# Minibinder swaps against phosphopantetheine adenylyltransferase

The target was phosphopantetheine adenylyltransferase from Liquorilactobacillus hordei.

Target sequence: MKAVFPGSFDPITCGHLDLIKRASLIFDEIVVLVMTNTNKSGLFSNVERVALIENEVRNIENVAVESRENVLTVQAAKDLQAQVILRGLRSSRDFLYETDIAAINKKLSPGLETLFIPTDKDYGHISSSLIKEVAKFGGNLDGLVPLNVEAALKDKLI

Starting binder: MRREYADYRVQPFPDGETSVINLSGRPYDPAERDADGNPVIDPDYILVAPGSDPARIRLPVPR

Co-folded model of the target and the binder:
């Protein structure tokens, strides 16, 4: 069973990496899918985001990294021949938000299933938006992002 | 097949629309609540989203 794990990954966090590693033990194949929109600027380009993720997962044999720009998640999942969209849950608010999105995706593509993997309690408060804010104000990023991501954040924001 | 797939027991989540695949090795208790009164979501659960079909989910046997 092939799953896609879509997100902005701007940048990837230790919470994302934990979910990818746990999912790699559960699914036959995982595609970490960087989703970007040319109408919205992120901190990192899609090429940069892919490179940062590949650096962390290159030794995991059943994990691939792809990017798609300006397309719906269900369209990308279909093009990648995935049967499952995988989402992480950090909180009860994430659950409500993610169930609404899953309902829309199911209407758009009835052949795709959505699964949620809960975040370990150690990572429940980590998001890319929070990470960028911490980096912007010179906060300590230890344990929040991989070391190469920390270095890349400093180059972009400092 | 080179990998075996387990028949995972699928159980209802308290919202009545979500299904639980429990990989924790402990019995699933749908009445269990956290300190805030929300249904417990164990990191070793996999939740099948509302509208998704748990019968279509095939997971390999853990190594």
């Amino acid at each position: 069973m092939k799953a896609v794990f879509p997100g902005s990954f701007d940048p990837i966090t230790c919470g994302h990496l934990d979910l990818i590693k746990r999912a790699s033990l559960i699914f036959d194949e995982i595609v970490v899918l960087v989703m970007t929109n040319t109408n919205k600027s992120g901190l990192f380009s899609n090429v940069e985001r892919v490179a940062l993720i590949e650096n962390e997962v290159r030794n995991i044999e059943n994990v691939a990294v792809e990017s798609r720009e300006n397309v719906l998640t269900v369209q990308a999942a279909k093009d990648l021949q995935a049967q499952v969209i995988l989402r992480g849950l950090r909180s009860s608010r994430d659950f409500l938000y993610e169930t609404d999105i899953a309902a829309i995706n199911k209407k758009l593509s009835p052949g795709l299933e959505t699964l949620f993997i809960p975040t370990d309690k150690d990572y429940g408060h980590i998001s890319s938006s929070l990470i960028k804010e911490v980096a912007k104000f010179g906060g300590n990023l230890d344990g929040l992002v991989p070391l190469n991501v920390e270095a890349a954040l400093k180059d972009k924001l400092i | 097949m080179r990998r075996e797939y387990a028949d995972y027991r699928v159980q209802p989540f308290p919202d009545g629309e979500t299904s639980v695949i429990n990989l924790s090795g402990r019995p699933y208790d749908p009445a269990e609540r956290d300190a805030d009164g929300n249904p417990v979501i164990d990191p070793d659960y996999i939740l099948v989203a509302p509208g998704s079909d748990p019968a279509r989910i095939r997971l390999p046997v853990p190594r």

All structures and binding effects here were computed, not measured, and reflect how a structure prediction model judged the interface.

## The binder's tail and the loop near target Pro118

The first trial was P60R, in the binder's tail, where Pro60 rested against target Ile26. Predicted affinity improved over the starting design, and the swap was kept. Arg60 still touched Ile26, formed a backbone hydrogen bond with it, and made a salt bridge to target Asp28. Proline has no backbone NH to donate, so replacing it may have helped, as may the longer reach toward Asp28.

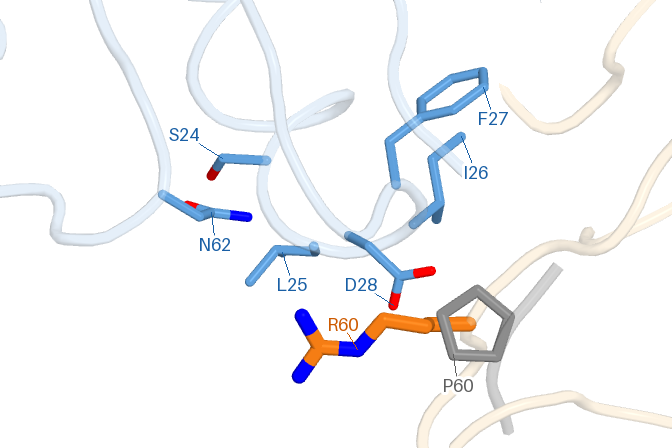
P60R near target Ile26, Phe27 and Asp28, with the old side chain in gray, the new one in orange and target residues in blue. Dashes in these pictures mark polar contacts in a single prediction; a bond that most other predictions lack is treated as absent in the text.

I41L changed a binder loop residue that lay against target Pro118. The swap appeared beneficial to predicted binding and joined the best design so far. Leu41 kept Pro118 and also reached target Leu89. Leucine branches farther from the backbone than isoleucine, which probably let it span these nonpolar residues.

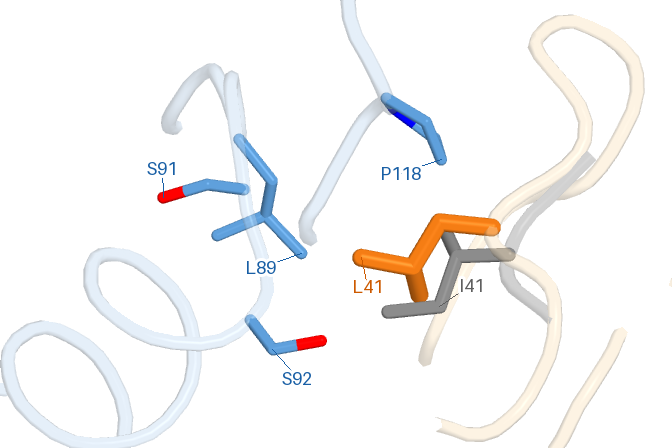
I41L with target Leu89, Ser91, Ser92 and Pro118.

R58L replaced a binder tail arginine that only grazed target Met1. With this swap, modelled binding stayed put, so Arg58 remained. Leu58 merely brushed Met1 and target Ile26, apparently too peripheral for a hydrophobic side chain to pay off.

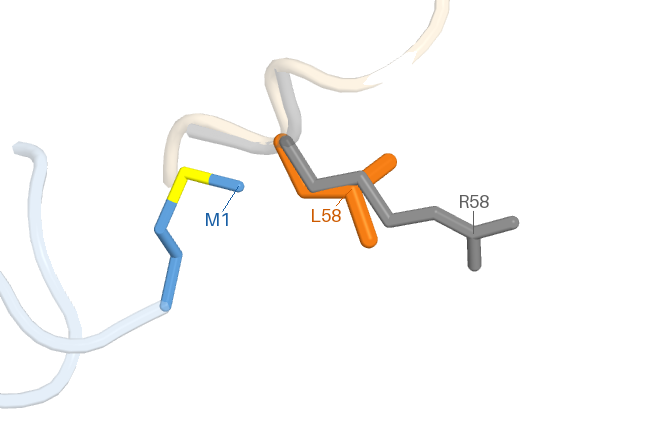
R58L beside target Met1.

## The paired strands and their flanks

L47F fell in the binder's second strand, where Leu47 lay against target Phe95 and Phe116 and shared a backbone hydrogen bond with Phe116. Predicted affinity declined from the best design so far, and the swap was dropped. Phe47 held on to Phe116 and touched target Pro118, but lost Phe95. The rigid ring probably fitted between the target's phenylalanines less well than leucine.

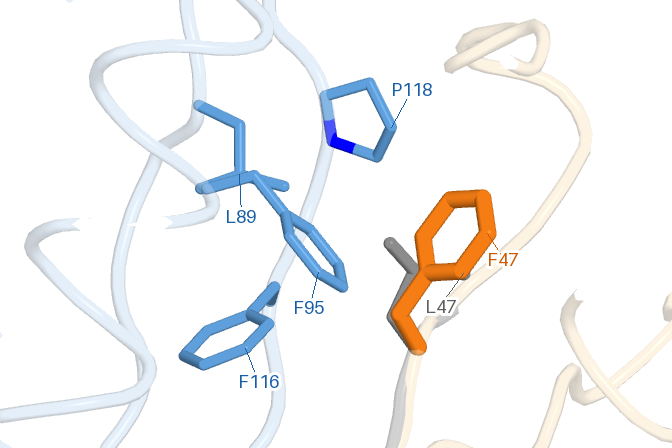
L47F among target Leu89, Phe95, Phe116 and Pro118.

Just past that strand, A49Y replaced an alanine that nestled against target Thr114 and Phe116, with a backbone hydrogen bond to Thr114. The swap appeared strongly detrimental to predicted binding and was discarded. Tyr49 kept those contacts and extended to target Thr99, Ala102, Ala103 and Lys106. However, binder Pro50 lost target Thr99, and Leu41 and Arg56 also gave up packing. The ring likely crowded the target helix and displaced the binder.

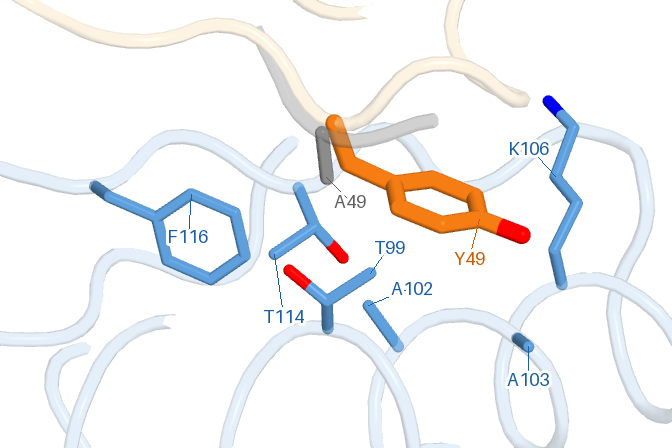
Target Thr99, Ala102, Ala103, Lys106, Thr114 and Phe116 around A49Y.

R58Q returned to the tail arginine that skimmed target Met1. With glutamine there, computed binding stayed about level, and the swap was not adopted. Gln58 skimmed Met1 too, suggesting that charge mattered little here.

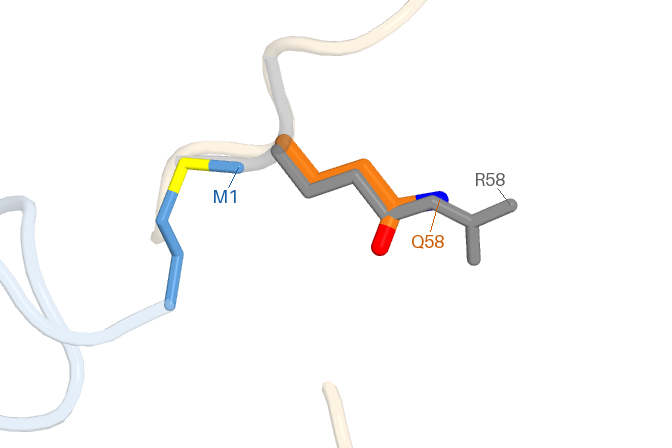
R58Q next to target Met1.

A49F again replaced the binder alanine seated against target Thr114 and Phe116. Predicted affinity fell below that of the best design so far, so Ala49 stayed. Phe49 reached the same helix residues as tyrosine, and Pro50 again lost Thr99. The penalty was smaller without the hydroxyl, but both results pointed to a space too tight for an aromatic ring.

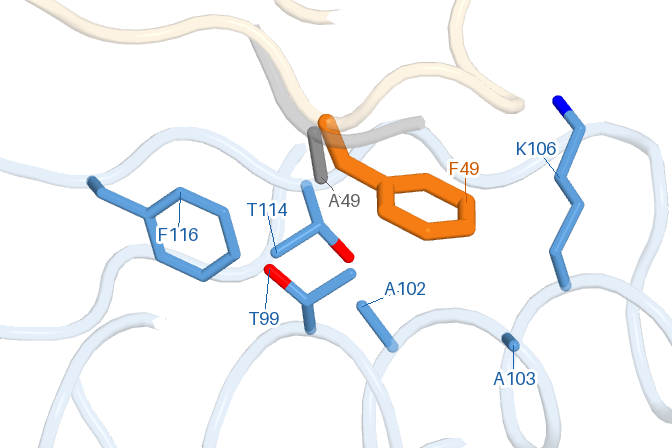
A49F with target Thr99, Ala102, Ala103, Lys106, Thr114 and Phe116.

## Loops on either side of the strand

The next trial combined S52D and R60N. Binder Ser52 hydrogen-bonded to target Glu113 and the Thr114 backbone, while Arg60, in this model, bonded to the backbone of target Ser24, Ile26 and Phe27. The pair appeared detrimental to predicted binding, and neither was kept. Asp52 gained a salt bridge to target Lys106 but put negative charge beside Glu113. Asn60 retained Ile26 and hydrogen-bonded to Asp28, but lost Ser24 and Phe27. Either charge repulsion or the shorter reach could have been responsible.

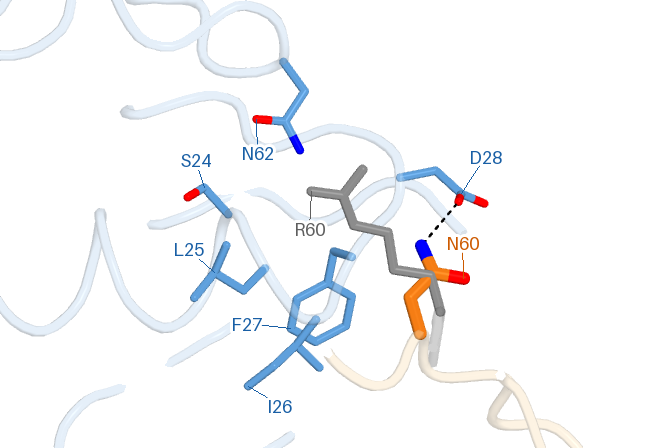
R60N near target Ser24, Ile26, Phe27 and Asp28.

F13Q and L41Q were made together, at binder loop residues that covered target Phe95 (Phe13) and target Leu89 and Pro118 (Leu41). With both swaps, modelled binding dropped sharply, and they were rejected. The binder could not be placed reliably, so its new contacts were unknown. Polar amides probably made poor partners for these nonpolar patches, though neither swap could be blamed alone.

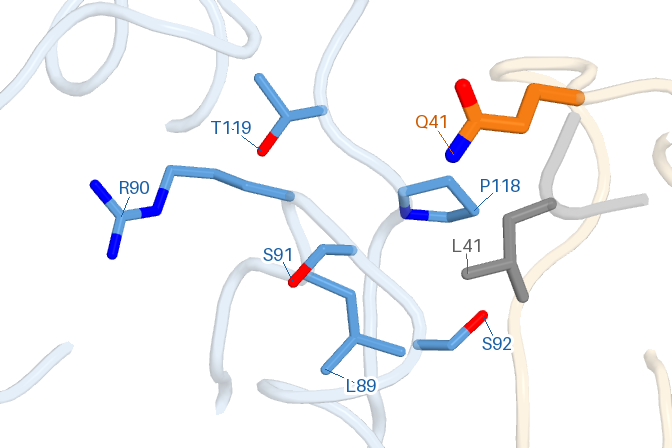
L41Q with target Leu89, Ser91, Ser92 and Pro118.

Y45A shortened a binder strand tyrosine that only lightly touched target Phe116, Ile117 and Pro118. Predicted affinity declined from the best design so far, and Tyr45 was retained. Ala45 still brushed Phe116 and Pro118, but binder Leu41 lost Leu89 and Pro118, and Asn38 no longer packed against target Ser92. The tyrosine may have been bracing that binder loop.

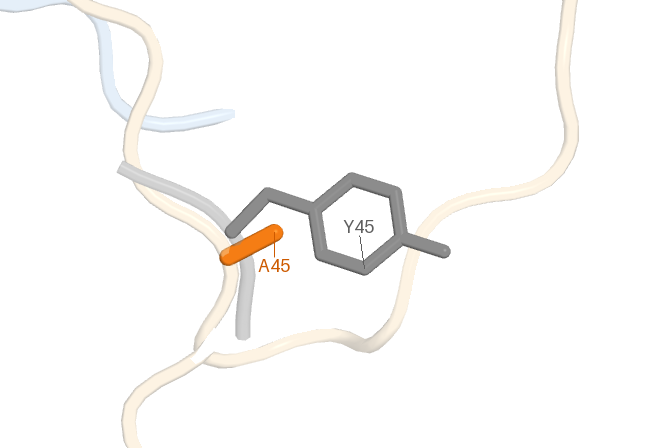
Y45A, with no target residue close enough to be drawn.

P43R was paired with I57V, both in binder loops. Pro43 leaned on target Asp120 and made a backbone hydrogen bond to target Arg22, while Ile57 touched target Met1, Glu113 and Leu115. The pair appeared beneficial to predicted binding, and both were carried forward. Arg43 kept the hydrogen bond and added a salt bridge to Asp120, despite lying near the like-charged Arg22. Val57 touched only Leu115, and binder Tyr45 settled onto Pro118. The salt bridge was a plausible source of the gain, but neither swap was tested alone.

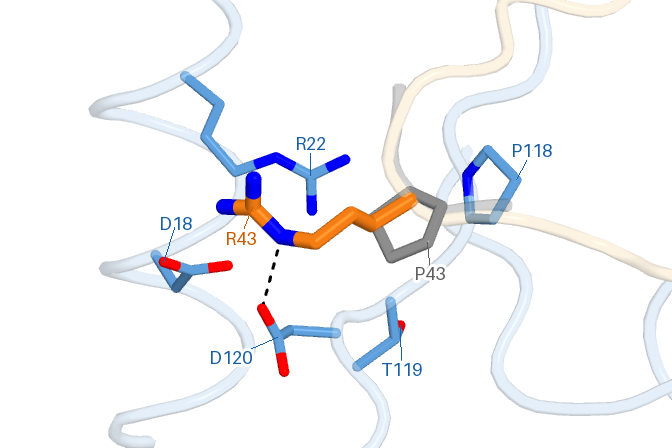
P43R near target Asp18, Arg22, Pro118 and Asp120.

## Target Ile26 and the rim of the interface

L23W enlarged a binder loop leucine that rested on target Ile26. With tryptophan there, computed binding went down steeply, and the swap was left out. Trp23 gained no partner beyond Ile26, while binder Leu41 lost Leu89 and Tyr45 lost Pro118. Its bulk may have shifted the binder, although the contacts did not fully explain so large a drop.

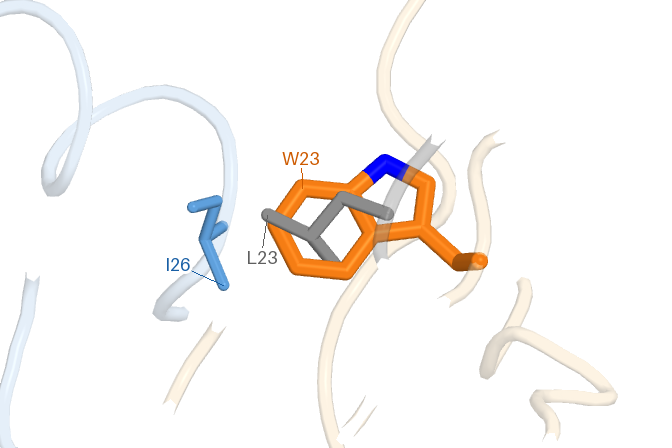
L23W beside target Ile26.

R56A and R58K shared a trial. Binder Arg56 formed a salt bridge with target Glu113, hydrogen-bonded to the target Gly111 backbone and sat near target Lys106, while Arg58 grazed Met1. Predicted affinity showed no real departure from the best design so far, so both arginines stayed. Ala56 only rested against Glu113, and Lys58 still grazed Met1. The salt bridge seemed dispensable, perhaps because losing it also relieved repulsion from Lys106.

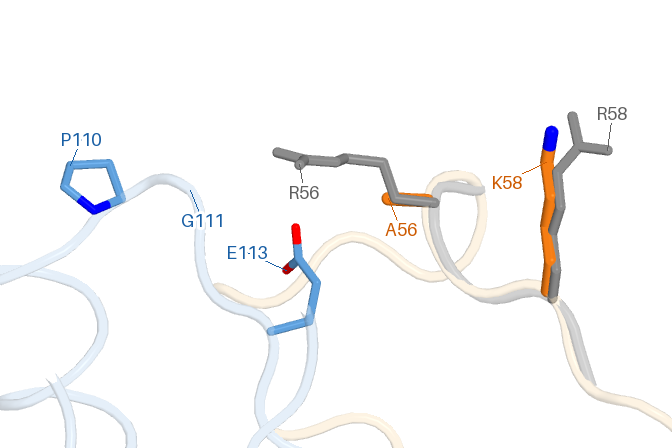
R56A and R58K, with target Pro110, Gly111 and Glu113.

D44E lengthened a binder loop aspartate that had only marginal contact with target Arg22. The swap appeared inconsequential for predicted binding and was not kept. Glu44 found no lasting partner on the target, so the extra length apparently added nothing.

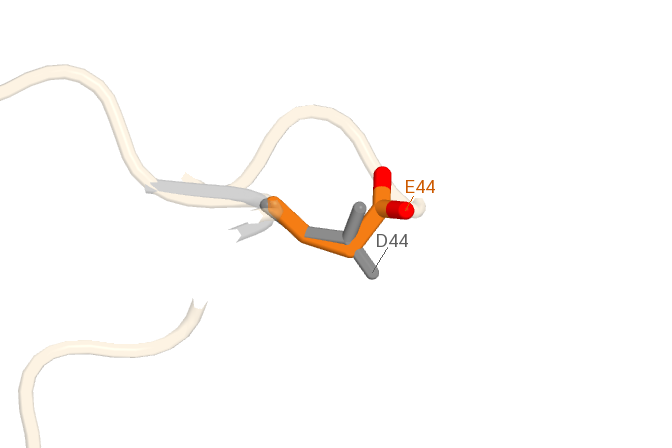
D44E, with no target residue near enough to show.

R60Y replaced the tail arginine, which in this design had its backbone bond to target Ile26 and its salt bridge to Asp28. With tyrosine, modelled binding stayed put, and Arg60 remained. Tyr60 kept the backbone bond, lay across Ile26, Phe27 and Asp28, and hydrogen-bonded to Asp28. Small contacts elsewhere came and went. A large, hydrogen-bonding side chain therefore seemed able to serve here without a positive charge.

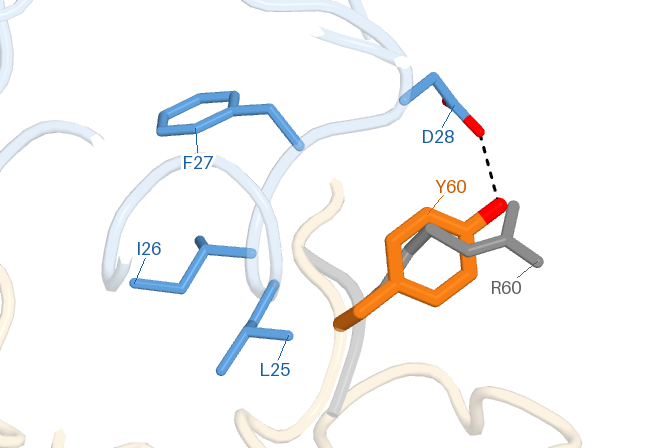
R60Y against target Leu25, Ile26, Phe27 and Asp28.

Q11E was combined with V48I. Binder Gln11 sat in a loop with no persistent target contact, and Val48, in the second strand, rested on target Leu115. Predicted affinity improved over the best design so far, and both swaps were kept. Glu11 also stayed clear of the target, and Ile48 still touched Leu115. Isoleucine suits strands and may have filled the space better, but the contacts neither explained the gain nor showed which swap produced it.

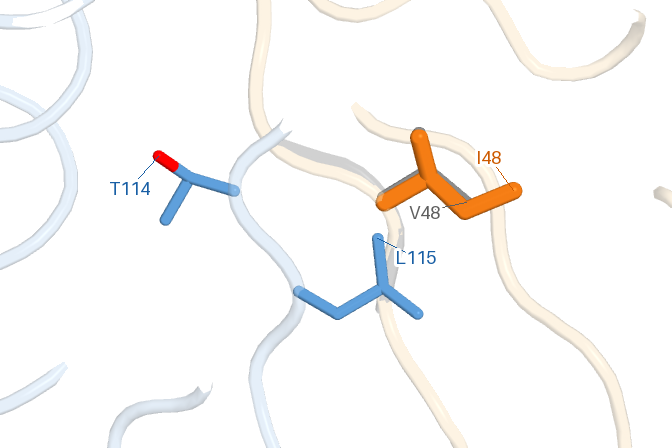
V48I with target Thr114 and Leu115.

## What the target favors

The best design overall carried Q11E, I41L, P43R, V48I, I57V and P60R. Its interface was modelled with confidence, and its predicted binding was far better than at the start.

Final binder: MRREYADYRVEPFPDGETSVINLSGRPYDPAERDADGNPVLDRDYILIAPGSDPARVRLRVPR

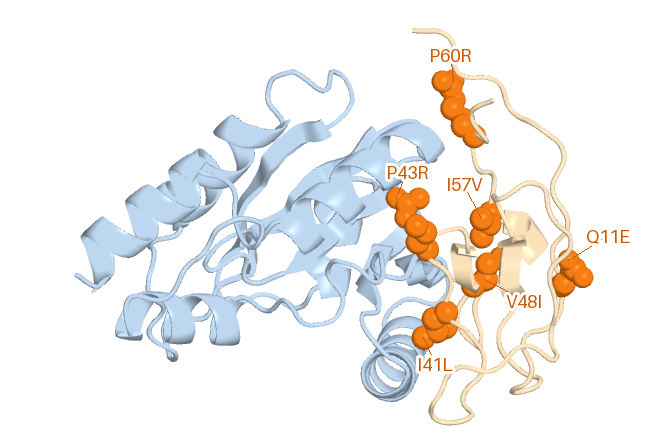
The whole final complex, with the target in pale blue, the binder in pale orange and side chains that differ from the start as orange spheres.

The predictions favored a binder that paired with the target's strand through backbone hydrogen bonds, from Leu47 to target Phe116 and from Ala49 to target Thr114. Around that pairing they favored aliphatic side chains of fitting size: Ile46 and Ile48 on target Leu115, Leu47 between target Phe95 and Phe116, and Leu41 across target Leu89 and Pro118. Binder Phe13 also covered Phe95, and Tyr45 seemed to support the loop carrying Leu41.

At the edges, the favored designs had Arg43 facing target Asp18 and Asp120, Ser52 bonding to target Glu113, and arginine or tyrosine at binder position 60 engaging target Ile26 and Asp28. Binder positions 44, 56 and 58 tolerated the swaps tried.

The predictions argued against aromatic rings at binder positions 23, 47 and 49, against trimming Tyr45 to alanine, and against the pairs F13Q with L41Q and S52D with R60N. Touching more of the target did not help when the added bulk cost neighboring contacts.